Student: The target is a Nif11 domain-containing protein from Desulfovibrionaceae: MNAASMREAVKAFYDDLSREPRLRAAFEALDPSRGRTAWLRDVVGLGREFGHVFDERTFAAVSEELAGGAKPARPWWRFW

The starting antibody Fv, numbered sequentially along each chain, is: VH: EVQLVESGGGLVQPGGSLRLSCAASGFSLKYVTIHWVRQAPGKGLEWVAAINGLFRKTYYADSVKGRFTISADTSKNTAYLQMNSLRAEDTAVYYCSRSTWFLPLDVWGQGTLVTVSS VL: DIQMTQSPSSLSASVGDRVTITCRASQDISILLAWYQQKPGKAPKLLIYSADELESGVPSRFSGSRSGTDFTLTISSLQPEDFATYYCQQGYSNPRTFGQGTKVEIK

Computed backbone of the complex, before any changes:
């Protein structure tokens, strides 16, 4: 599975969250207090259960893009 | 640039109403939770309300339940706080902020002042 | 509701000092603790999330740690621009709750 296909799968997962009550309920039941890594692993598993194949890194990256969160540019002075 | 801008603050009498706006740019409200956090003069931060953009689920502090309503208009990329039955203790700077799945309150507006006074 | 108890309420320190601020949760919140900096007349700024992760662009002199329900923000070498009020905040449940704040004054 290449990175472009997984990015599309994350977007499709978000579309399903909007339309599928069973998926929405399962997603809302995930426990973020288990920590970021465990929560991401649970999301990946839930995605696969509903026919969307993506990894933790791709889910995080697409989610940050959709929220507008680009990584900060390195300060120019760091090249010296 | 990711930005939130509040507006709609002002002077209002007790029992009055006011609607605050939180305009988002550089991202879609659909994929974040929008929070209202207030700060009374010289006091600390108090969480007020939140709306999850994807699920449209709303949450309120007990101090404002039944008086305040949070909402969002995805087509205008703007969240709102409708404040009714205002009291003197609601006097504060009101900030909107956002959270994502991964980050708590990572972007804040500059705040809008609400003064409830006779 | 989860109460966040912050200590001290204020402190004075010199440039270059190591500063430690503590925050205790009234129940288990896992790692779901954030630290914010607020300067007078400005909105709060996120410094630390998930108890010990630095937000992008935050200087490395800031660090966070957790022991059970006790959380610590440390500034390893205080700078003049660190004069501010610091808040902890739990992200475990709604209502989100903040500590009362710690005002850091530079001598």
């Amino acid at each position: 599975m290449n990175a472009a296909s997984m990015r599309e799968a994350v977007k499709a997962f978000y579309d399903d969250l909007s339309r599928e009550p069973r998926l929405r309920a399962a997603f809302e039941a995930l426990d973020p207090s288990r920590g970021r890594t465990a929560w991401l692993r649970d999301v990946v598993g839930l995605g696969r259960e509903f026919g969307h194949v993506f990894d933790e890194r791709t889910f995080a990256a697409v989610s940050e893009e959709l929220a507008g969160g680009a990584k900060p540019a390195r300060p120019w002075w760091r090249f010296w | 640039e990711v930005q939130l801008v509040e507006s709609g603050g002002g002077l209002v009498q007790p029992g009055g109403s006011l609607r605050l706006s939180c305009a988002a740019s550089g991202f879609s409200l659909k994929y974040v939770t929008i929070h209202w956090v207030r700060q009374a003069p010289g006091k600390g931060l108090e969480w007020v309300a939140a709306i999850n953009g994807l699920f449209r689920k709303t949450y309120y502090a007990d101090s404002v339940k039944g008086r305040f309503t949070i909402s969002a208009d995805t087509s205008k990329n703007t969240a709102y706080l409708q404040m009714n039955s205002l009291r003197a203790e609601d006097t504060a700077v009101y900030y909107c902020s956002r959270s994502t799945w991964f980050l708590p309150l990572d972007v804040w507006g500059q705040g809008t002042l609400v003064t409830v006074s006779s | 509701d989860i109460q966040m108890t912050q200590s001290p309420s204020s402190l004075s320190a010199s440039v270059g000092d190591r500063v430690t601020i503590t925050c205790r949760a009234s129940q288990d919140i896992s790692i779901l603790l954030a630290w914010y900096q607020q300067k007078p007349g400005k909105a709060p700024k996120l410094l630390i999330y998930s108890a010990d992760e630095l937000e992008s662009g935050v200087p490395s002199r800031f660090s966070g740690s957790r022991s059970g329900t006790d959380f610590t923000l440390t500034i390893s070498s205080l700078q003049p621009e660190d004069f501010a009020t610091y808040y902890c905040q739990q992200g475990y449940s709604n209502p989100r709750t903040f500590g009362q704040g710690t005002k850091v004054e530079i001598k």

Tutor: All the structures and binding outcomes here are computational predictions, and none has been measured.

Student: What does H:F55Y/L:I31Y do?

Tutor: H:F55, in CDR-H2, rests against target L17, R24, F27 and E28, while L:I31, in CDR-L1, only grazes target G35. Predicted binding is improved, and this mutant becomes the reference. H:Y55 gives up F27 but hydrogen-bonds to E28, which also gains a salt bridge from H:K57. L:Y31 lies against G35 and hydrogen-bonds to the R36 backbone. Both tyrosines combine packing with polar bonding, so either could account for the gain.

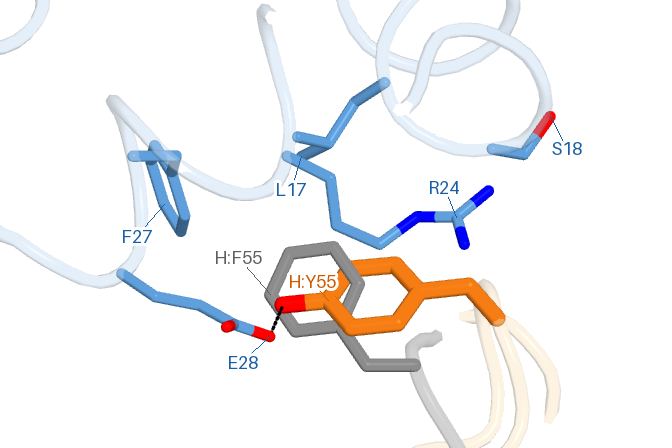
H:F55Y is shown with target L17, R24, F27 and E28, with the old side chain gray, the new one orange and target residues blue. Each close-up shows one of several predicted models, with close polar atoms joined by dashes; a bond that most other predictions lack is treated as absent in the text.

Student: What about H:L29I/L:S50L/L:N94Y?

Tutor: These sit in CDR-H1, CDR-L2 and CDR-L3, and none of the original residues touches the target consistently. The mutant underperforms the reference in silico. L:L50 just reaches target R36 and the others stay out of contact, so the contacts don't explain the loss.

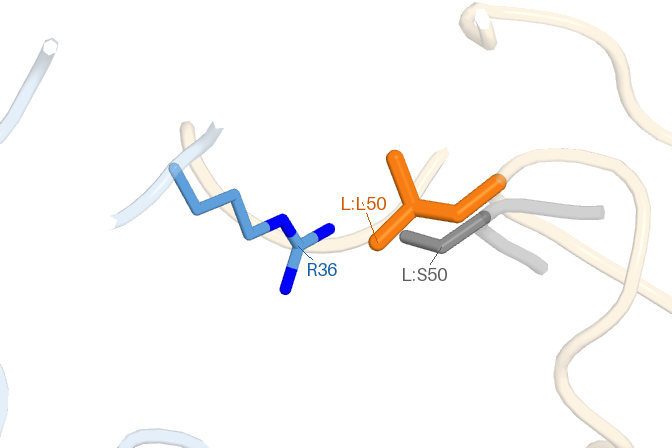
L:S50L is shown with target R36.

Student: And H:Y55N/L:E55W?

Tutor: H:Y55 meets target L17, R24 and E28, and L:E55, in CDR-L2, forms a salt bridge with target K71. Computed binding goes down sharply, and no reliable complex emerges. Asparagine lacks the ring's surface and reach, and tryptophan cannot form the salt bridge. Either loss could matter.

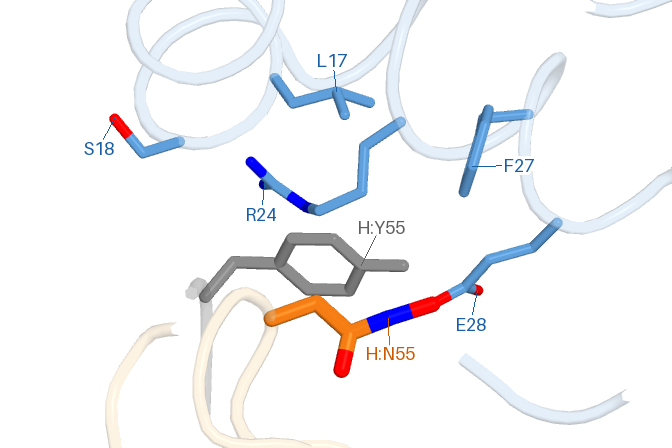
H:Y55N is shown with target L17, R24, F27 and E28.

Student: How does H:W101A/H:F102Y fare in CDR-H3?

Tutor: H:W101 hydrogen-bonds to target Y14 and lies against F27, W39 and F59. H:F102 contacts target W39, L40, F59 and A60. Predicted binding is greatly reduced. H:A101 keeps only W39, whereas H:Y102 retains the phenylalanine's partners. Removing the indole from this aromatic patch is the likelier cause, though it isn't tested alone.

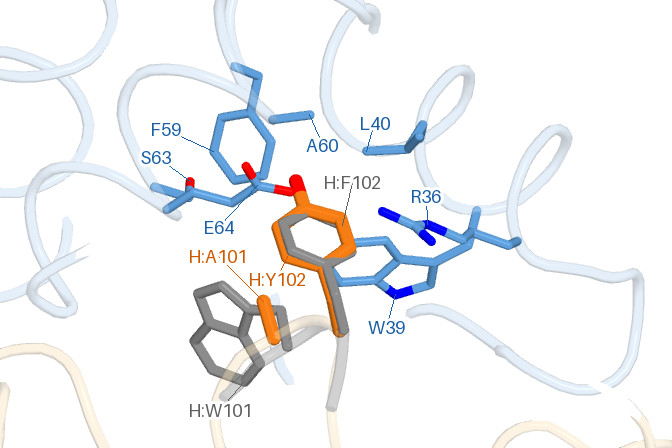
H:W101A/H:F102Y is shown with target W39, L40, F59, A60 and S63.

Student: What happens with H:Y55A/L:E55D/L:Y92L?

Tutor: H:Y55 supplies its packing and its bond to target E28, L:E55 pairs with target K71, and L:Y92, in CDR-L3, touches target S33. Computed binding goes down. The light-chain replacements preserve their contacts, but H:A55 reaches only E28, without the hydrogen bond, and H:L54 loses target S18. That points to the missing CDR-H2 ring.

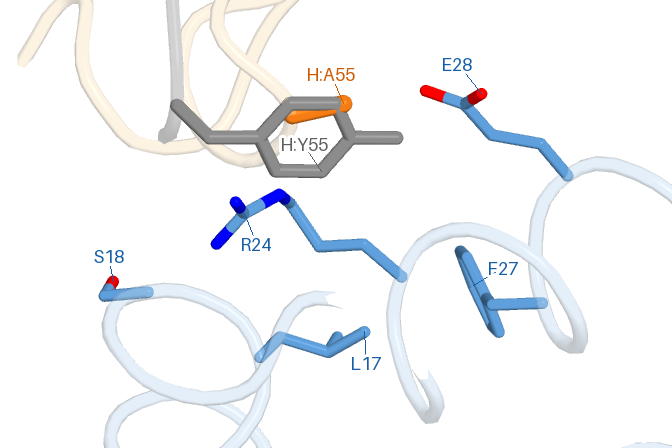
H:Y55A is shown with target L17, S18, R24 and E28.

Student: And H:Y55D/H:F102Q?

Tutor: H:Y55 bonds to target E28, and H:F102 sits among target W39, L40, F59 and A60. This mutant underperforms badly in silico, with no trustworthy binding geometry. Plausibly, aspartate repels E28 and polar glutamine suits the hydrophobic patch poorly, but their effects can't be separated.

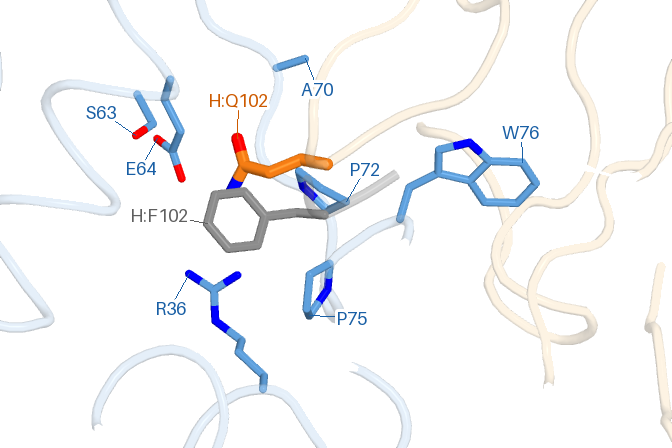
H:F102Q is shown with target R36, S63 and E64.

Student: What does L:Y49I/L:S50L give?

Tutor: Neither framework residue L:Y49 nor its CDR-L2 neighbor L:S50 has a lasting target contact. Predicted binding is greatly improved, so both mutations join the reference. L:L50 settles against target R36, and L:I49 brushes it. CDR-H3 contacts also change: H:W101 gains S63, and H:F102 gains P32 while leaving L40 and A60. H:V32 loses A67.

Aliphatic side chains may suit the hydrocarbon stem of the arginine. Since L:S50L also appeared in a losing mutant, its value may depend on the accompanying mutations.

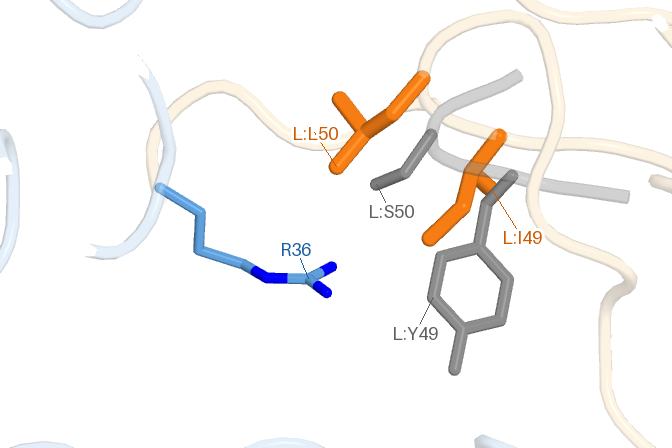
L:Y49I/L:S50L is shown with target R36.

Student: How about H:R56G/L:Y92K/L:N94Y?

Tutor: H:R56, in CDR-H2, and L:N94 have no regular partner, and L:Y92 now only skims target S33. Computed binding goes down against the new reference. L:K92 contacts S33, while the other replacements stay clear. H:W101 loses S63, and H:F102 trades P32 and R36 for L40 and A60. The earlier CDR-H3 arrangement seems to return, which may explain the drop.

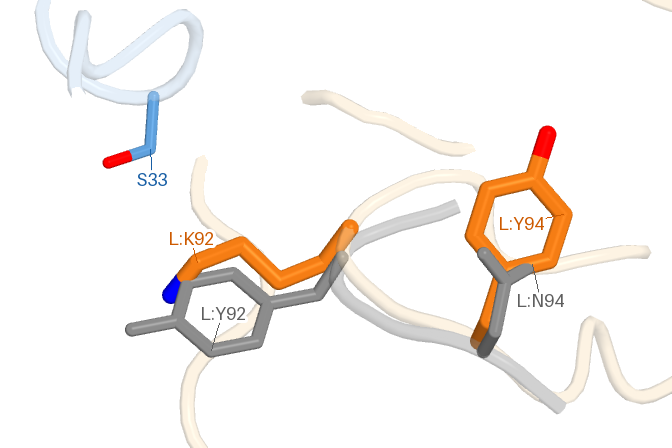
L:Y92K/L:N94Y is shown with target S33.

Student: What about H:Y31A/H:Y59F/L:S30R?

Tutor: H:Y31, in CDR-H1, leans on target Y14 and L66, and H:Y59, in CDR-H2, grazes target E28. L:S30, in CDR-L1, hydrogen-bonds to the backbone of target S33. Predicted binding is strongly reduced, and the antibody shifts on the target. H:A31 touches L66 and A67 but misses Y14, H:F59 loses E28, and L:R30 meets S33 without the hydrogen bond. The salt bridge from L:E53 to R36 also disappears. Several supports go together, so blame is hard to assign.

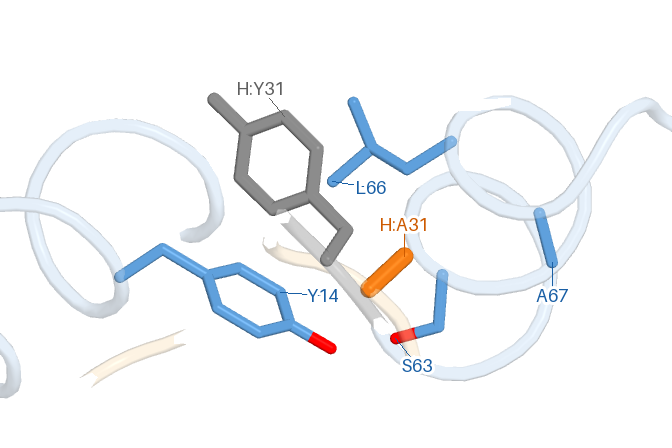
H:Y31A is shown with target Y14, L66 and A67.

Student: And L:Y92K/L:N94Y by itself?

Tutor: Again, L:Y92 skims target S33 and L:N94 has no steady partner. The mutant underperforms in silico. L:K92 touches S33, L:Y94 finds nothing, and CDR-H3 again loses S63, P32 and R36. The pair is thus enough to lower predicted binding without H:R56G, perhaps indirectly.

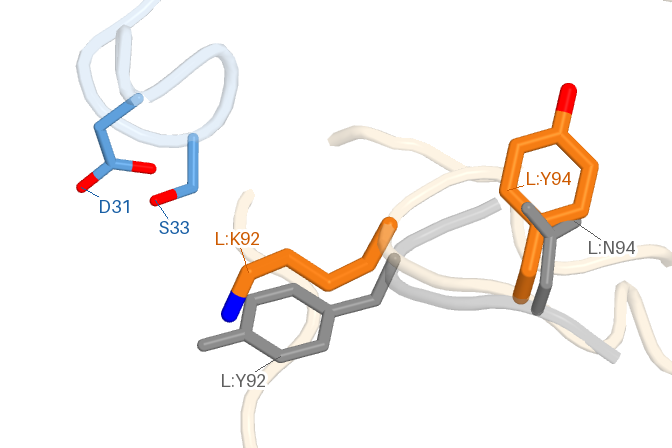
L:Y92K/L:N94Y is shown with target D31 and S33.

Student: What does H:L29I/L:Y92K do?

Tutor: H:L29 makes no consistent target contact, and L:Y92 has only its glancing one with S33. Computed binding goes down steeply. The replacements behave much like the originals, leaving no direct explanation, although H:W101 loses target S63 and H:F102 loses P32. Isoleucine's branch near the backbone might disturb CDR-H1, but that is conjecture.

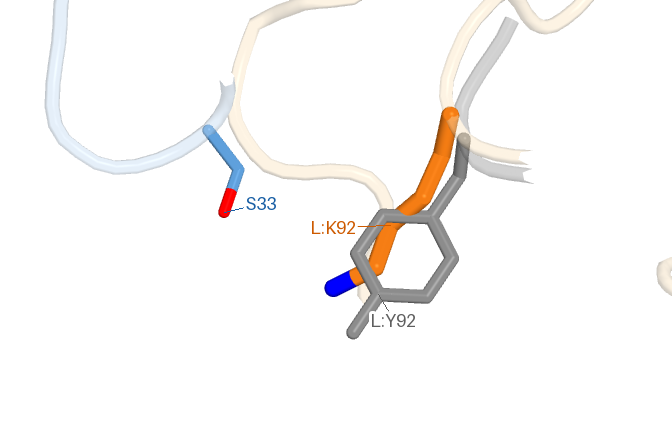
L:Y92K is shown with target S33.

Student: How does H:Y55F/L:L32F compare?

Tutor: H:Y55 hydrogen-bonds to target E28, and L:L32, in CDR-L1, lightly touches target P32 and S33. Predicted binding is much reduced. H:F55 regains F27 and bonds to R24 through the backbone, but loses the bond to E28. L:F32 presses more closely on P32 and S33, while L:S30 loses its hydrogen bond and CDR-H3 loses S63 and P32. The extra packing apparently fails to compensate.

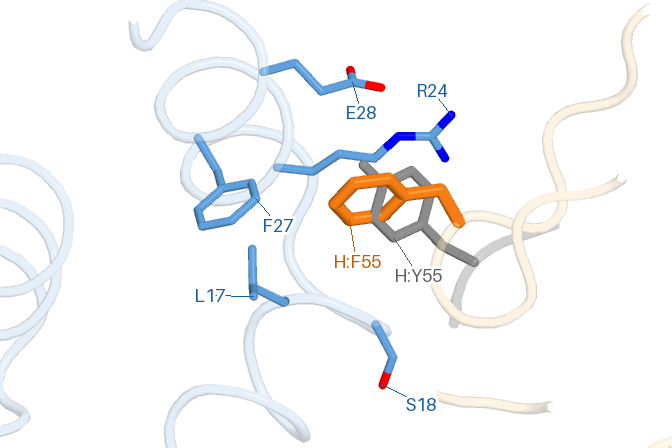
H:Y55F is shown with target L17, R24, F27 and E28.

Student: And H:G26L/H:Y55F/L:S56A?

Tutor: H:G26, in CDR-H1, brushes target G68, and L:S56, in CDR-L2, brushes target A73. H:Y55 has its bond to target E28. This mutant underperforms by a wide margin in silico. H:L26 adds nothing, L:A56 loses A73, and H:F55 again exchanges the E28 bond for contact with F27. CDR-H3 loses S63, P32 and R36. The repeated drop suggests that the tyrosine hydroxyl matters, though replacing a flexible glycine could also be costly.

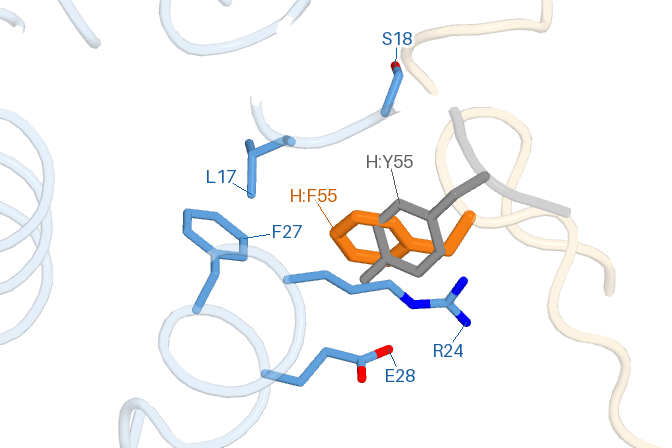
H:Y55F is shown with target L17, R24, F27 and E28.

Student: What about H:F102Y/L:Y31L?

Tutor: H:F102 fits against target P32, R36 and W39. L:Y31 covers target P32, S33 and G35 and hydrogen-bonds to the backbones of P32 and R36. Computed binding goes down heavily. H:Y102 merely grazes R36, L:L31 has no dependable contact, and the L:E53 salt bridge is lost. Leucine's side chain cannot make those hydrogen bonds, and the added hydroxyl at H:102 may fit poorly here. Either could loosen the hold around R36.

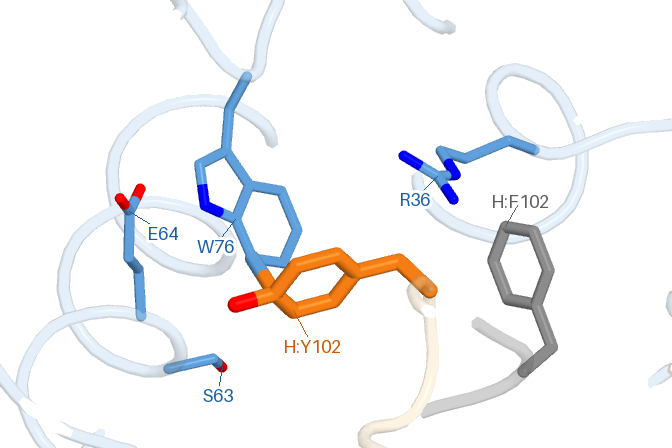
H:F102Y is shown with target R36, S63, E64 and W76, with the old binder overlaid on the new pose.

Student: And L:Y31R/L:E55D?

Tutor: L:Y31 holds the target between P32 and R36, while L:E55 now hardly reaches target K71. Predicted binding is sharply reduced. L:D55 forms a salt bridge with K71, but L:R31 drops out of contact, and CDR-H3 loses S63 and P32. Arginine can donate hydrogen bonds, so its failure suggests that the ring's shape matters too. A positive charge near R36 may also be unwelcome.

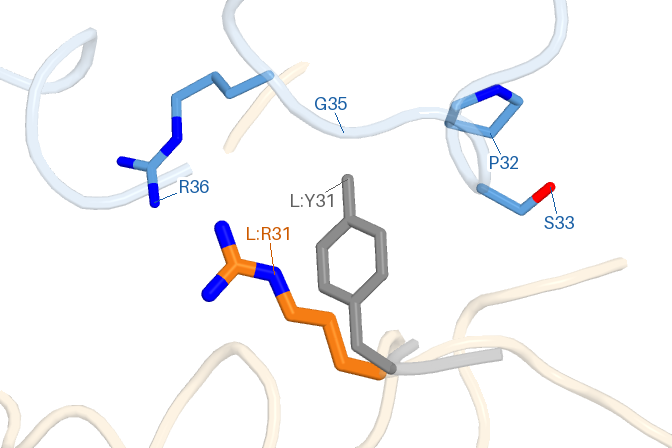
L:Y31R is shown with target P32, S33, G35 and R36.

Student: What happens with H:L54T/L:E55P?

Tutor: H:L54, in CDR-H2, nestles against target Y14, L17 and S18, and L:E55 has its faint contact with target K71. The mutant greatly underperforms in silico, and its placement on the target changes. H:T54 loses Y14, L:P55 loses K71, and CDR-H3 loses S63 and P32. Threonine may be too short and polar for this spot, or proline may distort CDR-L2.

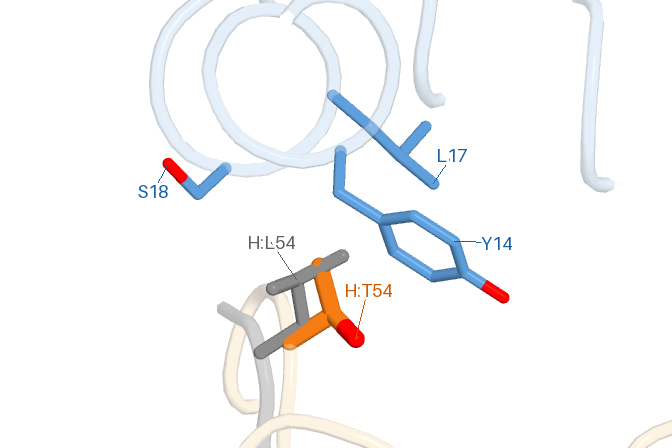
H:L54T is shown with target Y14, L17 and S18.

Student: How does H:R98K/L:G91S/L:Y92K do?

Tutor: H:R98, at the base of CDR-H3, hydrogen-bonds to the backbone of target A67. In CDR-L3, L:G91 has no steady contact and L:Y92 skims target S33. Computed binding goes up, and the mutant becomes the reference. H:K98 keeps the A67 bond, and the light-chain replacements add no contacts. H:F27 gains G68 and H:V32 regains A67, while CDR-H3 keeps S63 and P32. Lysine at H:98 may let CDR-H1 sit closer, but no mutation is isolated. L:Y92K, present in earlier losers, is evidently tolerated in this combination.

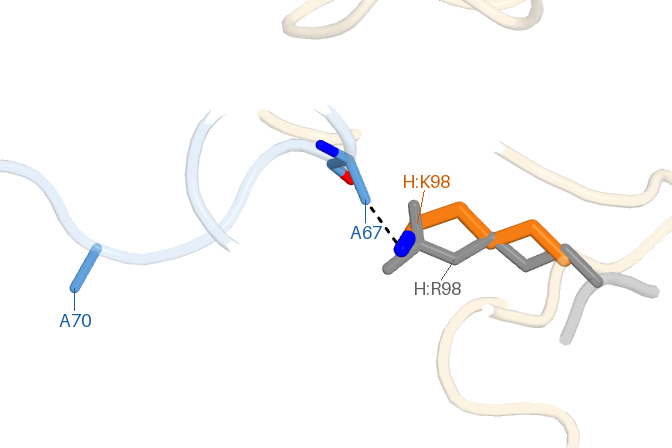
H:R98K is shown with target A67 and A70.

Student: Which design is best overall?

Tutor: This one, which far outperforms the start in silico and has a confidently predicted interface. It carries H:F55Y/H:R98K/L:I31Y/L:Y49I/L:S50L/L:G91S/L:Y92K.

Its sequence is: VH: EVQLVESGGGLVQPGGSLRLSCAASGFSLKYVTIHWVRQAPGKGLEWVAAINGLYRKTYYADSVKGRFTISADTSKNTAYLQMNSLRAEDTAVYYCSKSTWFLPLDVWGQGTLVTVSS VL: DIQMTQSPSSLSASVGDRVTITCRASQDISYLLAWYQQKPGKAPKLLIILADELESGVPSRFSGSRSGTDFTLTISSLQPEDFATYYCQQSKSNPRTFGQGTKVEIK

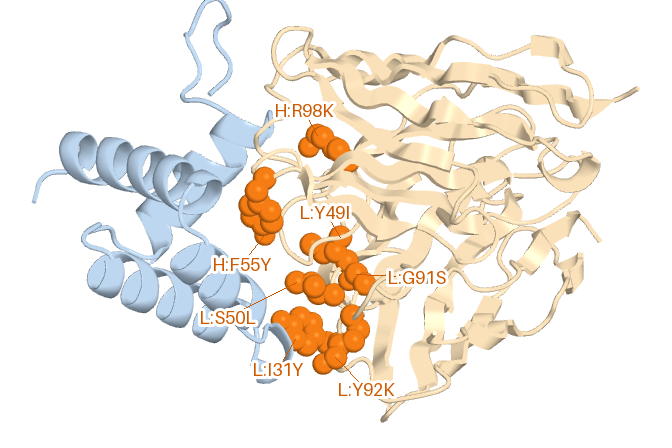
The final complex is shown with the target pale blue, the binder pale orange and side chains that differ from the start as orange spheres.

Student: So what does this target want from a binder?

Tutor: The predictions favor an aromatic core, with H:W101 bonding to target Y14 and contacting W39, L40, F59, A60 and S63, and H:F102 against P32, R36 and W39. Around it, they favor tyrosines that both pack and hydrogen-bond: H:Y55 at target R24 and E28, and L:Y31 along P32 to R36.

Target R36 appears to suit aliphatic residues at L:49 and L:50 and the negative charge of L:E53, while E28 pairs with H:K57. Target Y14 takes hydrophobic contact from H:L54 and H:Y31. Hydrogen-bond donors at L:30 and H:98 meet the backbones of S33 and A67.

The predictions argue against shrinking the aromatic residues, replacing either of the bonding tyrosines, or making H:102 more polar. They also counsel care away from the contacts, since many losing mutants let CDR-H3 slip from S63 and P32 without mutating it. Because the mutations come in groups, these preferences remain inferences.